The target is a Sushi domain of mouse complement receptor type 2: ILCPPPPPVRNGSHTGSFSENVPYGSTVTYTCDPSPEKGVSFTLIGEKTINCTTGSQKTGIWSGPAPYCVL

The starting binder is an antibody Fv: VH: QVQLVQSGAEVKKPGASVKVSCKASGYTFTEYFMNWVRQAPRQGLEWMGMILPIYDYIRYAQKFKDRVTMTRDTSTSTVYMELSSLRSEDTAVYYCARDNTRTQEEGLDYWGQGTLVTVSS VL: DIVMTQTPLSLSVTPGQPASISCRSSESLVSKNGANFLYWYLHKPGQPPQLLIYLASNRFSGVPDRFSGSGSGTDFTLKISRVEAEDVGVYYCMQSRTDRLTFGGGTKVEIK

Modelled complex:
Amino acid sequence: ILCPPPPPVRNGSHTGSFSENVPYGSTVTYTCDPSPEKGVSFTLIGEKTINCTTGSQKTGIWSGPAPYCVL
Amino acid sequence: QVQLVQSGAEVKKPGASVKVSCKASGYTFTEYFMNWVRQAPRQGLEWMGMILPIYDYIRYAQKFKDRVTMTRDTSTSTVYMELSSLRSEDTAVYYCARDNTRTQEEGLDYWGQGTLVTVSS
Amino acid sequence: DIVMTQTPLSLSVTPGQPASISCRSSESLVSKNGANFLYWYLHKPGQPPQLLIYLASNRFSGVPDRFSGSGSGTDFTLKISRVEAEDVGVYYCMQSRTDRLTFGGGTKVEIK
Repeated sequence: ILCPPPPPVRNGSHTGSFSENVPYGSTVTYTCDPSPEKGVSFTLIGEKTINCTTGSQKTGIWSGPAPYCVL
Repeated sequence: QVQLVQSGAEVKKPGASVKVSCKASGYTFTEYFMNWVRQAPRQGLEWMGMILPIYDYIRYAQKFKDRVTMTRDTSTSTVYMELSSLRSEDTAVYYCARDNTRTQEEGLDYWGQGTLVTVSS
Repeated sequence: DIVMTQTPLSLSVTPGQPASISCRSSESLVSKNGANFLYWYLHKPGQPPQLLIYLASNRFSGVPDRFSGSGSGTDFTLKISRVEAEDVGVYYCMQSRTDRLTFGGGTKVEIK
């Protein structure tokens, strides 16, 4: 059972693959990039970590949406 | 069936304000940024700002920050853009557009039909 | 704010011939994970803009395969392999690397 690549986050990244499906039970962790504006940092709001779970019909789905990286 | 339906055309005099609405349906309204983009005659697309309804997080373009106010009503899944101290240069078609940052396909994927605002003496 | 510069300003193309549009950003649009936050839109007369390409090189659903995007960092290209009459309009690049989205100045494509 595989999930699609983890959903992207604007102005951030995650620990998983951007192009390959991932196995059931995998977790990914999101981080926000440094801001291109000096003295201002992107802040993560939402769930920092999501995991590949099962949906109906034995398909892989992520446990929740990507978080947001906001200034 | 994502849909963004905007309020109708407006005619305003210089110095007045206009408030344009954008009602969303077919998706989880609170979880996606909503953007406002305008196009004046003989000009390109111009981003005005965005709002993330779940947190009432708002970002304005520098050019408009002193005259624009964006709000939302989560009970009606509607965002509003109000532009004050109107000038003739503000004559434009104003669009709302959903920013899809929540799936594998990103970008301003669904747009409202546009609202013509005419500012004339 | 990140400045987006498009060339050419306009393009007159014989139907069936290729077209190429360039977009350059004043700052790198690549994130730490390698994604380029660059998008292409087509604005046809009388219609809202429509998304063509997201993250520099991915076609949005329903977009014909004659449209392709390429590039990384600060230099990006949209190509139309065979221009059709329905492709007439103004093409815009846009960046979302920051919380202040900016568009390029636009490239008008018309049929000669």

Binder residues are marked HC (heavy chain) or LC (light chain), and unmarked residues are the target's. Numbering runs sequentially along each chain and follows no antibody scheme.

At the starting site, the light chain meets Arg10, Asn11, Ser13, Asp33 and Leu71. The heavy chain covers Ile45 and the largely nonpolar stretch from Pro65 to Leu71, and also reaches Pro8 and Arg10. All structures and outcomes here are computed, and none has been confirmed by experiment.

Problem: May I ask whether LC F37S with LC R97D is bad news for binding?

Solution: Yes, the prediction is bad news, and both changes are dropped. In the parent sequence, LC Phe37 rests against Arg10, while LC Arg97 hydrogen-bonds to Asn11 and forms a salt bridge with Asp33. The candidate cannot be placed reliably, so its contacts are unknown. Removing a ring or putting like charges together could each be responsible.

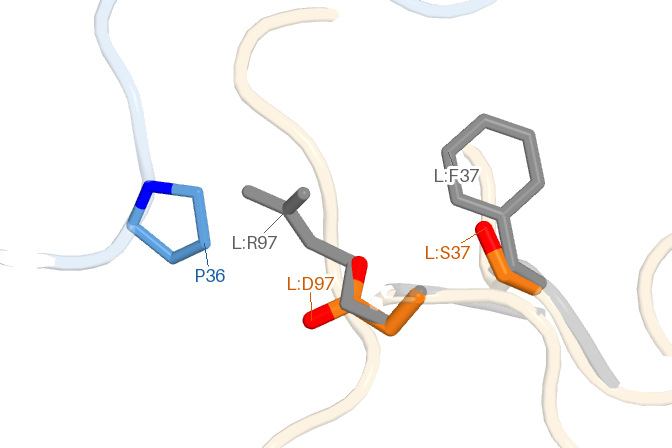
LC R97D and LC F37S are shown with Pro36, the old binder laid onto the new pose, with old side chains gray, new ones orange and target residues blue. Here and below, any dashes link polar atoms that lie close in one sampled model; the text goes by what most predictions agree on, which may be fewer bonds.

Problem: Would HC E106Q be a step backward for this binder?

Solution: No, it is a large predicted step forward, and this candidate becomes the parent sequence. Both side chains lie against Pro8, but glutamine also hydrogen-bonds to its backbone. Proline's backbone offers only an acceptor, so the likely advantage is an amide that can donate where a carboxylate cannot. Elsewhere, HC Arg102 gains a backbone bond with Ala66, and LC Asn33 engages His14.

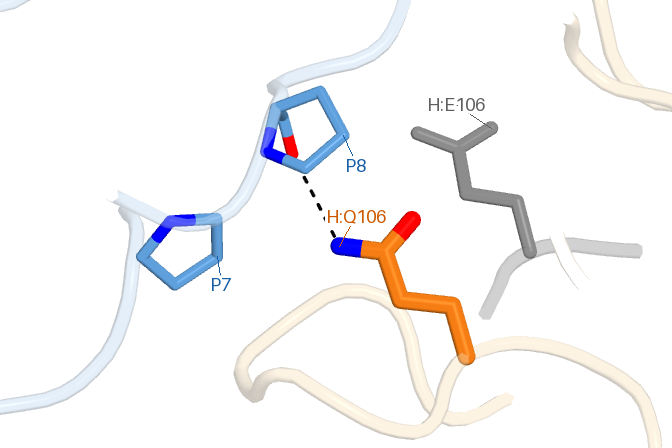
HC E106Q is shown with Pro7 and Pro8.

Problem: Can LC S31N be regarded as beneficial for engagement of the target?

Solution: Yes, it is predicted to be beneficial and is carried forward. Serine at this CDR-L1 position has no lasting contact, whereas asparagine hydrogen-bonds to the Gly12 backbone, probably thanks to its longer reach. Nearby, LC Asn33 adds a hydrogen bond to His14.

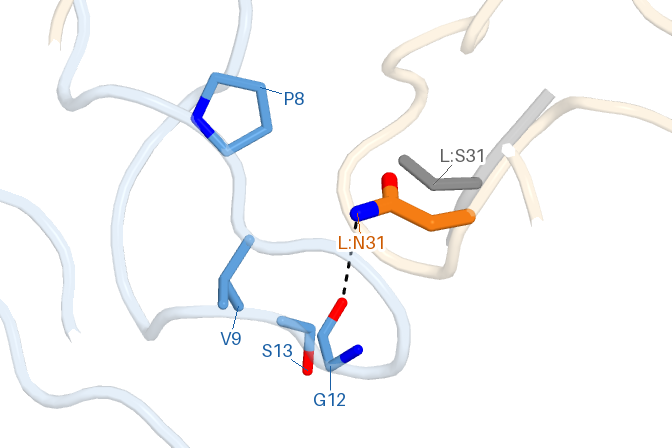
LC S31N is shown with Pro8, Val9, Gly12 and Ser13.

Problem: Is LC G34L bad news for binding?

Solution: No, it is modelled as neither good nor bad, so glycine stays. Leucine only grazes Phe18, as glycine does, so the added bulk finds little use. Hydrogen bonds from HC Arg102 to Tyr68 and LC Asn33 to His14 disappear without evident cost.

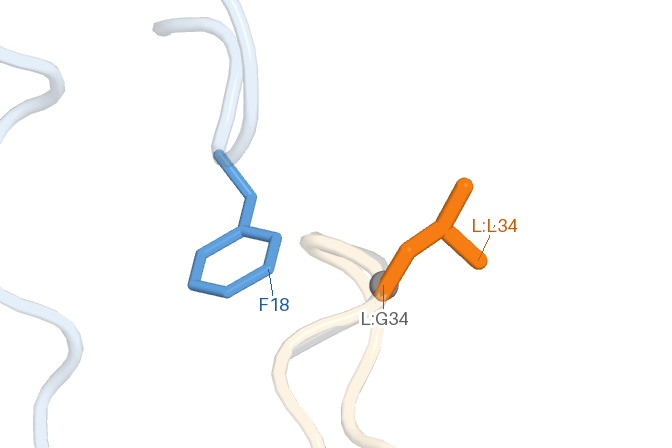
LC G34L is shown with Phe18.

Problem: Would HC Q106L be a step backward?

Solution: Yes, predicted binding worsens, and glutamine is retained. Leucine keeps neither the backbone bond nor the packing at Pro8. HC Glu105 picks up Pro8 and the Arg10 backbone, and HC Arg59 pairs with Glu37, but HC Gln104 leaves Pro4 and LC Ala35 leaves Pro8. Leucine, like glutamate, lacks a side-chain donor, which suggests that donation matters here.

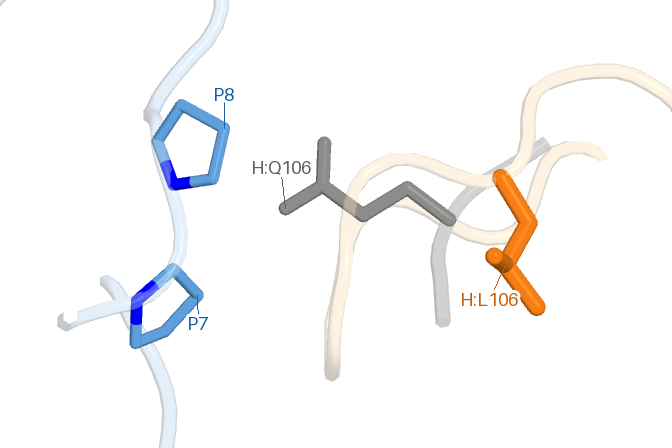
HC Q106L is shown with Pro7 and Pro8.

Problem: Can HC Y55H with LC N33S be regarded as beneficial?

Solution: No, the pair is computed to be inconsequential and is set aside. HC His55 keeps tyrosine's contact with Ile45 but not with Tyr68. LC Asn33 lies against Ser13 and His14, bonding to His14 and to the backbones of His14 and Gly16; serine retains only the His14 backbone bond. LC Leu55 newly meets Phe18, which may offset these losses.

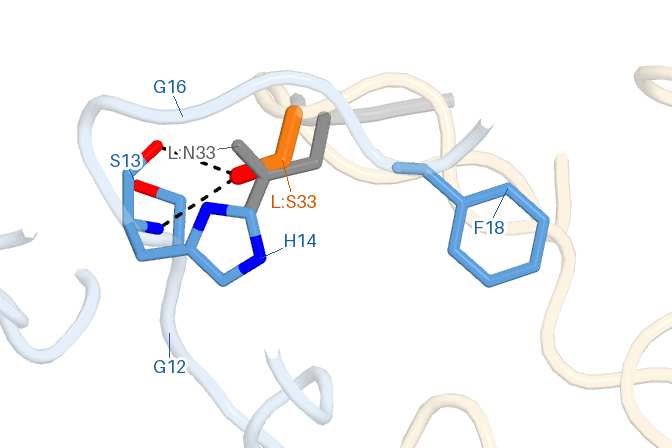
LC N33S is shown with Gly12, Ser13, His14, Gly16 and Phe18.

Problem: May I ask whether HC T103I with LC G34V is bad news?

Solution: Yes, it is bad news for predicted binding, and neither change is kept. HC Ile103 skims Pro7 just as threonine does. LC Val34 packs against Phe18 more fully than glycine, while HC Arg102 loses its hydrogen bond to Tyr68. That bond also vanishes harmlessly with LC G34L, so the contacts do not explain the decline.

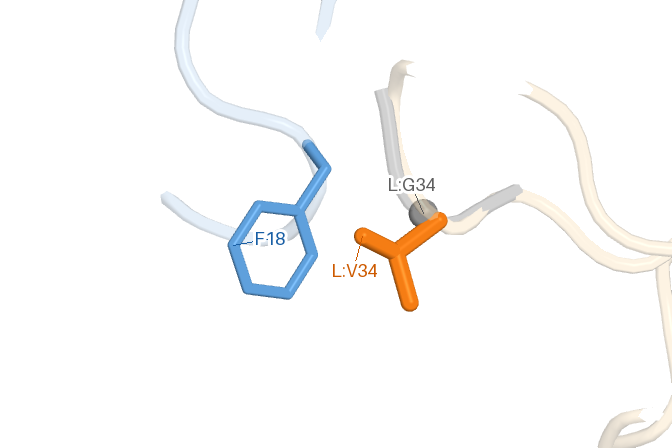
LC G34V is shown with Phe18.

Problem: Would LC N33D with LC L55F be a step backward?

Solution: No, the prediction is more like standing still, and the parent sequence remains. LC Asp33 preserves the packing on Ser13 and His14 and the His14 backbone bond, but trades asparagine's other hydrogen bonds for a backbone bond with Phe18. LC Phe55 reaches both Pro8 and Phe18, where leucine meets only Pro8, and HC Gln106 stops packing against Pro8. Gains and losses may cancel.

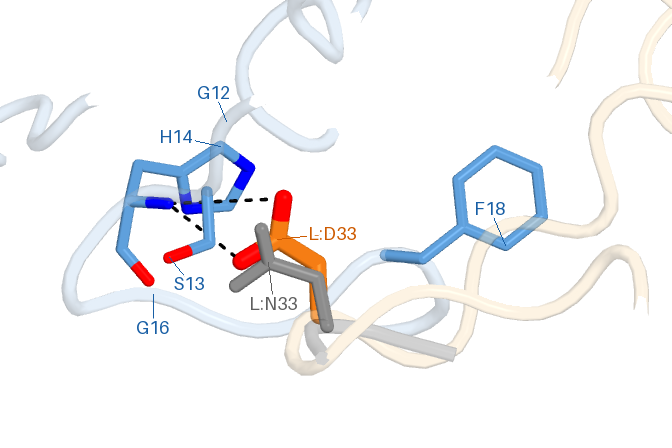
LC N33D is shown with Gly12, Ser13, His14, Gly16 and Phe18.

Problem: Can HC E31N with HC Y32D be considered beneficial for engaging the target?

Solution: No, the modelled effect is inconsequential, and neither is adopted. HC position 31 bonds to Tyr68 through its own backbone, which asparagine supplies as well as glutamate. HC position 32 only brushes Tyr68 as either residue, so both side chains appear to contribute little.

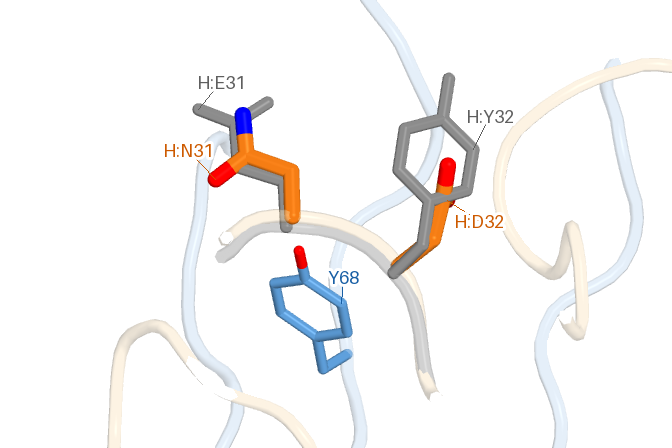
HC E31N and HC Y32D are shown with Tyr68.

Problem: Is HC Q104M bad news for this binder?

Solution: No, it is neither good nor bad in the prediction, and glutamine stays. This CDR-H3 side chain exchanges packing against Pro4 for packing against Phe18. Methionine suits an aromatic neighbour, but one contact seems simply to replace another.

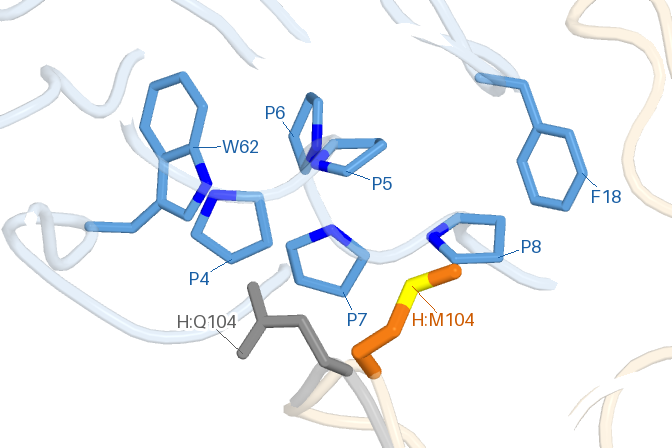
HC Q104M is shown with Pro4 through Pro8, Phe18 and Trp62.

Problem: Would HC Y32I with LC T98V be a step backward?

Solution: No, computed binding stands about still, and the candidate is left behind. Before and after, HC position 32 makes only glancing contact with Tyr68, as LC position 98 does with Arg10 and Asn11. These sites seem too peripheral to reward aliphatic side chains. HC Gln104 gains contact with Pro7, to no clear effect.

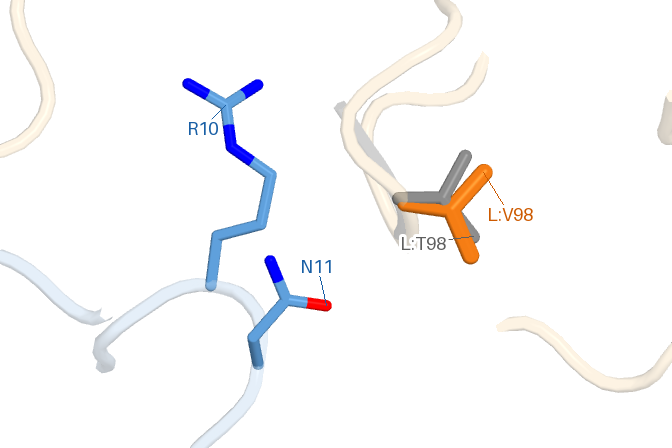
LC T98V is shown with Arg10 and Asn11.

Problem: Can HC Y55V with LC L55F be regarded as beneficial?

Solution: Yes, the pair is predicted to be beneficial, and both changes enter the parent sequence. HC Val55 gives up tyrosine's packing against Ile45 and Tyr68, and scarcely reaches Ile45. LC Phe55 again adds Phe18 to its Pro8 contact, while HC Gln106 loses its packing there. An aromatic ring plausibly suits these two target rings. However, LC L55F brings no net gain alongside LC N33D, and neither change is tested alone, so the credit belongs to the pair.

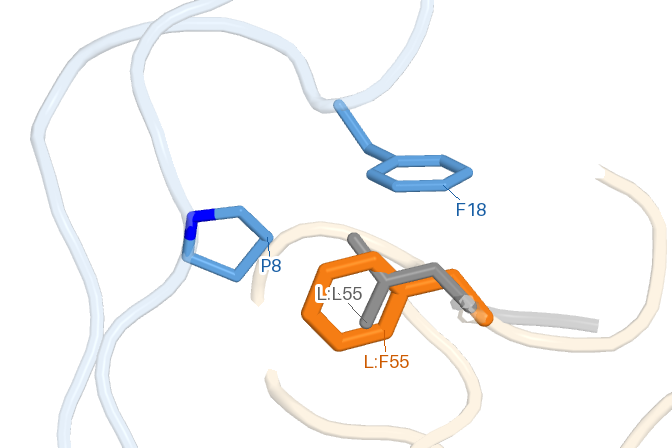
LC L55F is shown with Pro8 and Phe18.

Problem: May I ask whether HC Q104M is bad news in this new parent sequence?

Solution: No, it is again predicted to be neither good nor bad, and is not kept. Glutamine now lies against Pro4 and Pro7 and bonds to the Pro5 backbone, while methionine settles against Pro8 and Phe18. The polar and nonpolar arrangements appear to be worth about the same.

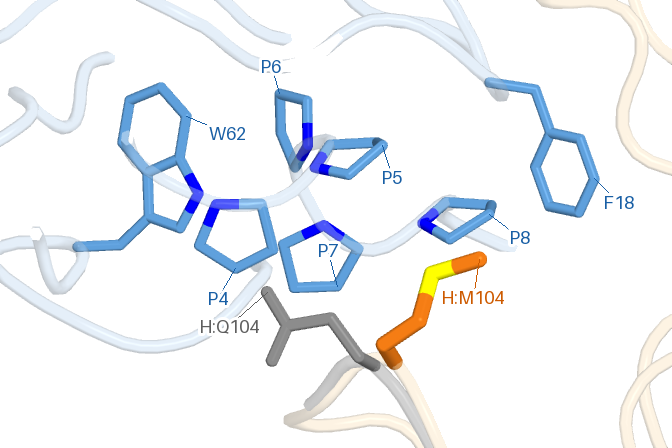
HC Q104M is shown with Pro4 through Pro8, Phe18 and Trp62.

Problem: Would HC R102D with LC S96W be a step backward?

Solution: Yes, modelled binding worsens greatly, and both are discarded. HC Arg102 stretches over Pro65, Ala66 and Tyr68, hydrogen-bonding to the last two, whereas the short aspartate hardly reaches Pro65. LC Trp96 presses against Arg10, which serine only grazes in the parent sequence. HC Glu31 loses its bond to Tyr68 and LC Asn33 loses bonds to His14 and Gly16, although HC Asp99 picks up Tyr68 and HC Thr103 picks up Pro65. Losing arginine is a plausible cause, but tryptophan's bulk may contribute.

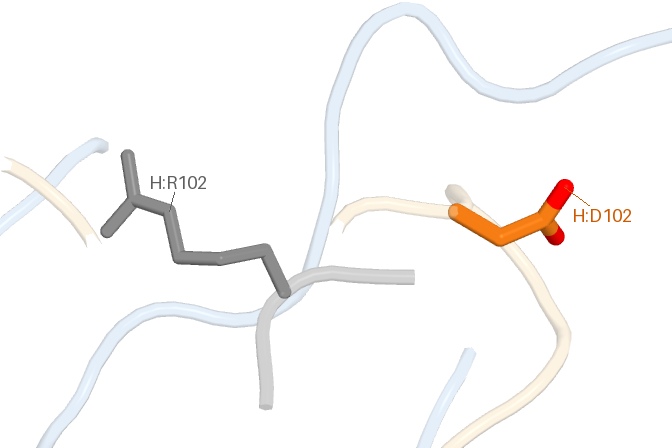
HC R102D is shown with the old binder laid onto the new pose and no target residue drawn.

Problem: Can HC T103G be regarded as beneficial?

Solution: No, it is expected to be inconsequential, so threonine stays. Either residue makes only marginal contact with Pro7, suggesting that threonine's side chain does little at the interface. HC Phe33 loses its packing against Tyr68 without a clear penalty.

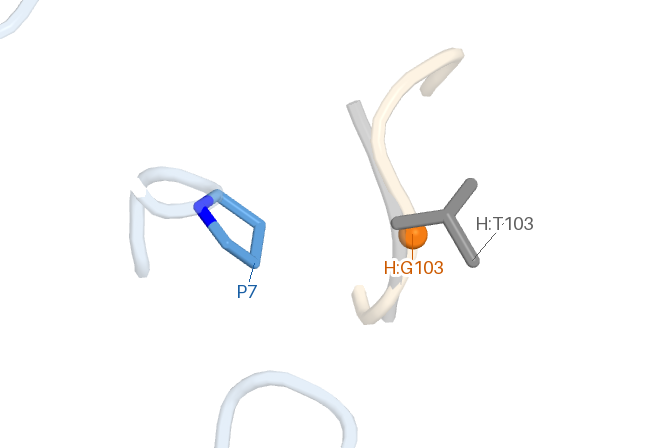
HC T103G is shown with Pro7.

Problem: Is LC N31I with LC R97S bad news for binding?

Solution: Yes, the prediction is very bad news, and the parent sequence stands. LC Ile31 cannot make asparagine's bond to Gly12 and merely brushes Pro8 and Val9. LC Ser97 forfeits the Asp33 salt bridge and only skims Arg10 and Asn11. The bridge from HC Asp99 to Arg10 also breaks, as do bonds from HC Arg102 to Tyr68 and LC Asn33 to His14. LC Lys32 takes up Asp33 and Ser13, and HC Val55 meets Ile45, but these apparently cannot replace the lost polar network.

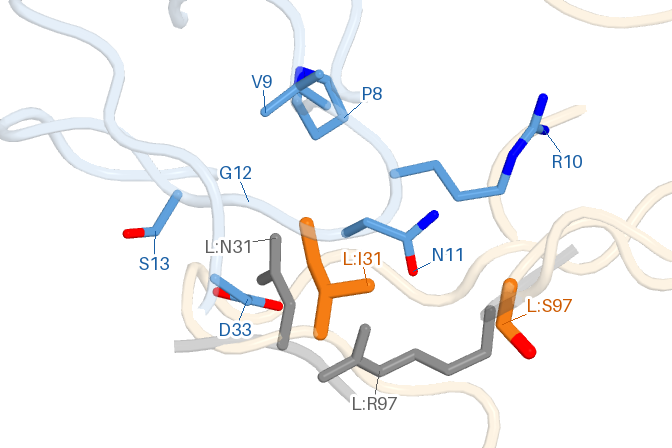
LC N31I and LC R97S are shown with Pro8 through Ser13 and Asp33.

Problem: Would LC N31I with LC N58I be a step backward?

Solution: Yes, predicted binding worsens, and neither change is kept. LC Ile31 again replaces the Gly12 bond with faint contacts, while LC Ile58 packs against Phe18, which asparagine hardly reaches. The lost bond is the likelier cause, given the result of LC S31N alone, though this candidate does not separate the changes.

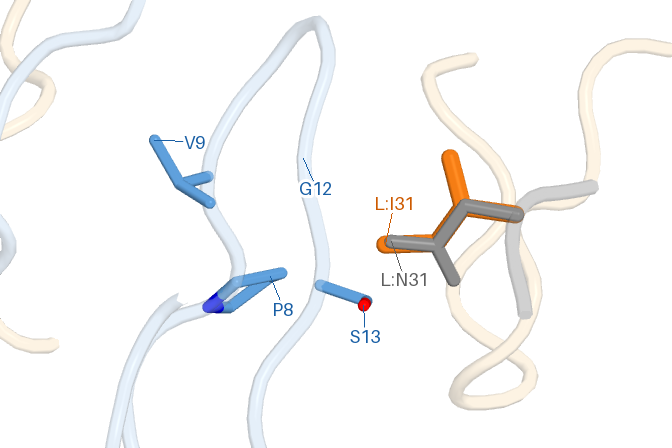
LC N31I is shown with Pro8, Val9, Gly12 and Ser13.

The best design overall carries HC Y55V, HC E106Q, LC S31N and LC L55F: VH: QVQLVQSGAEVKKPGASVKVSCKASGYTFTEYFMNWVRQAPRQGLEWMGMILPIVDYIRYAQKFKDRVTMTRDTSTSTVYMELSSLRSEDTAVYYCARDNTRTQEQGLDYWGQGTLVTVSS VL: DIVMTQTPLSLSVTPGQPASISCRSSESLVNKNGANFLYWYLHKPGQPPQLLIYFASNRFSGVPDRFSGSGSGTDFTLKISRVEAEDVGVYYCMQSRTDRLTFGGGTKVEIK

Its predicted binding is far better than that of the start, and its interface is modelled with confidence.

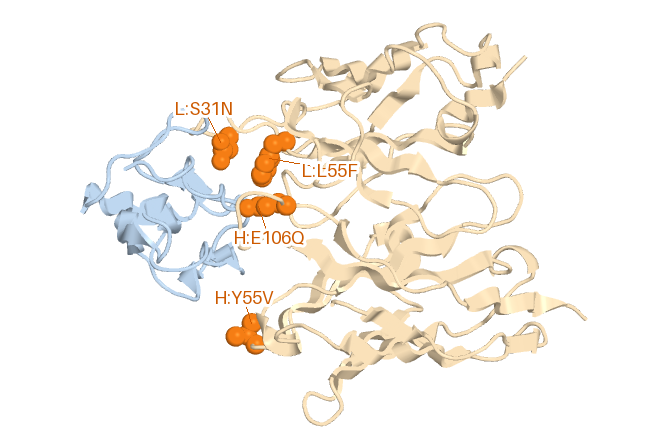
The whole final complex is shown with the target pale blue, the binder pale orange and the side chains that differ from the start as orange spheres.

Against this target, the predictions most clearly favor amide side chains that reach exposed backbone: HC Gln106 at Pro8 and LC Asn31 at Gly12. Each is supported by a change made alone.

Paired changes give less direct support for keeping the long HC Arg102 across Pro65, Ala66 and Tyr68, the positive LC Arg97 opposite Asp33, and the aromatic LC Phe37 against Arg10. They also favor LC Phe55 against Pro8 and Phe18 when combined with the smaller HC Val55. In the final model, HC Asp99 and LC Asp99 both pair with Arg10, HC Phe33 and HC Leu52 cover Tyr68, and HC Tyr57 covers Val70 and Leu71, although no candidate varies these positions.

The predictions disfavor glutamate or leucine at HC position 106, and combinations that strip out the polar anchors or reverse their charge. HC T103I with LC G34V is also best avoided. HC positions 31, 32 and 104 tolerate the changes tried, and extra nonpolar contact with Phe18 does not reliably improve predicted binding.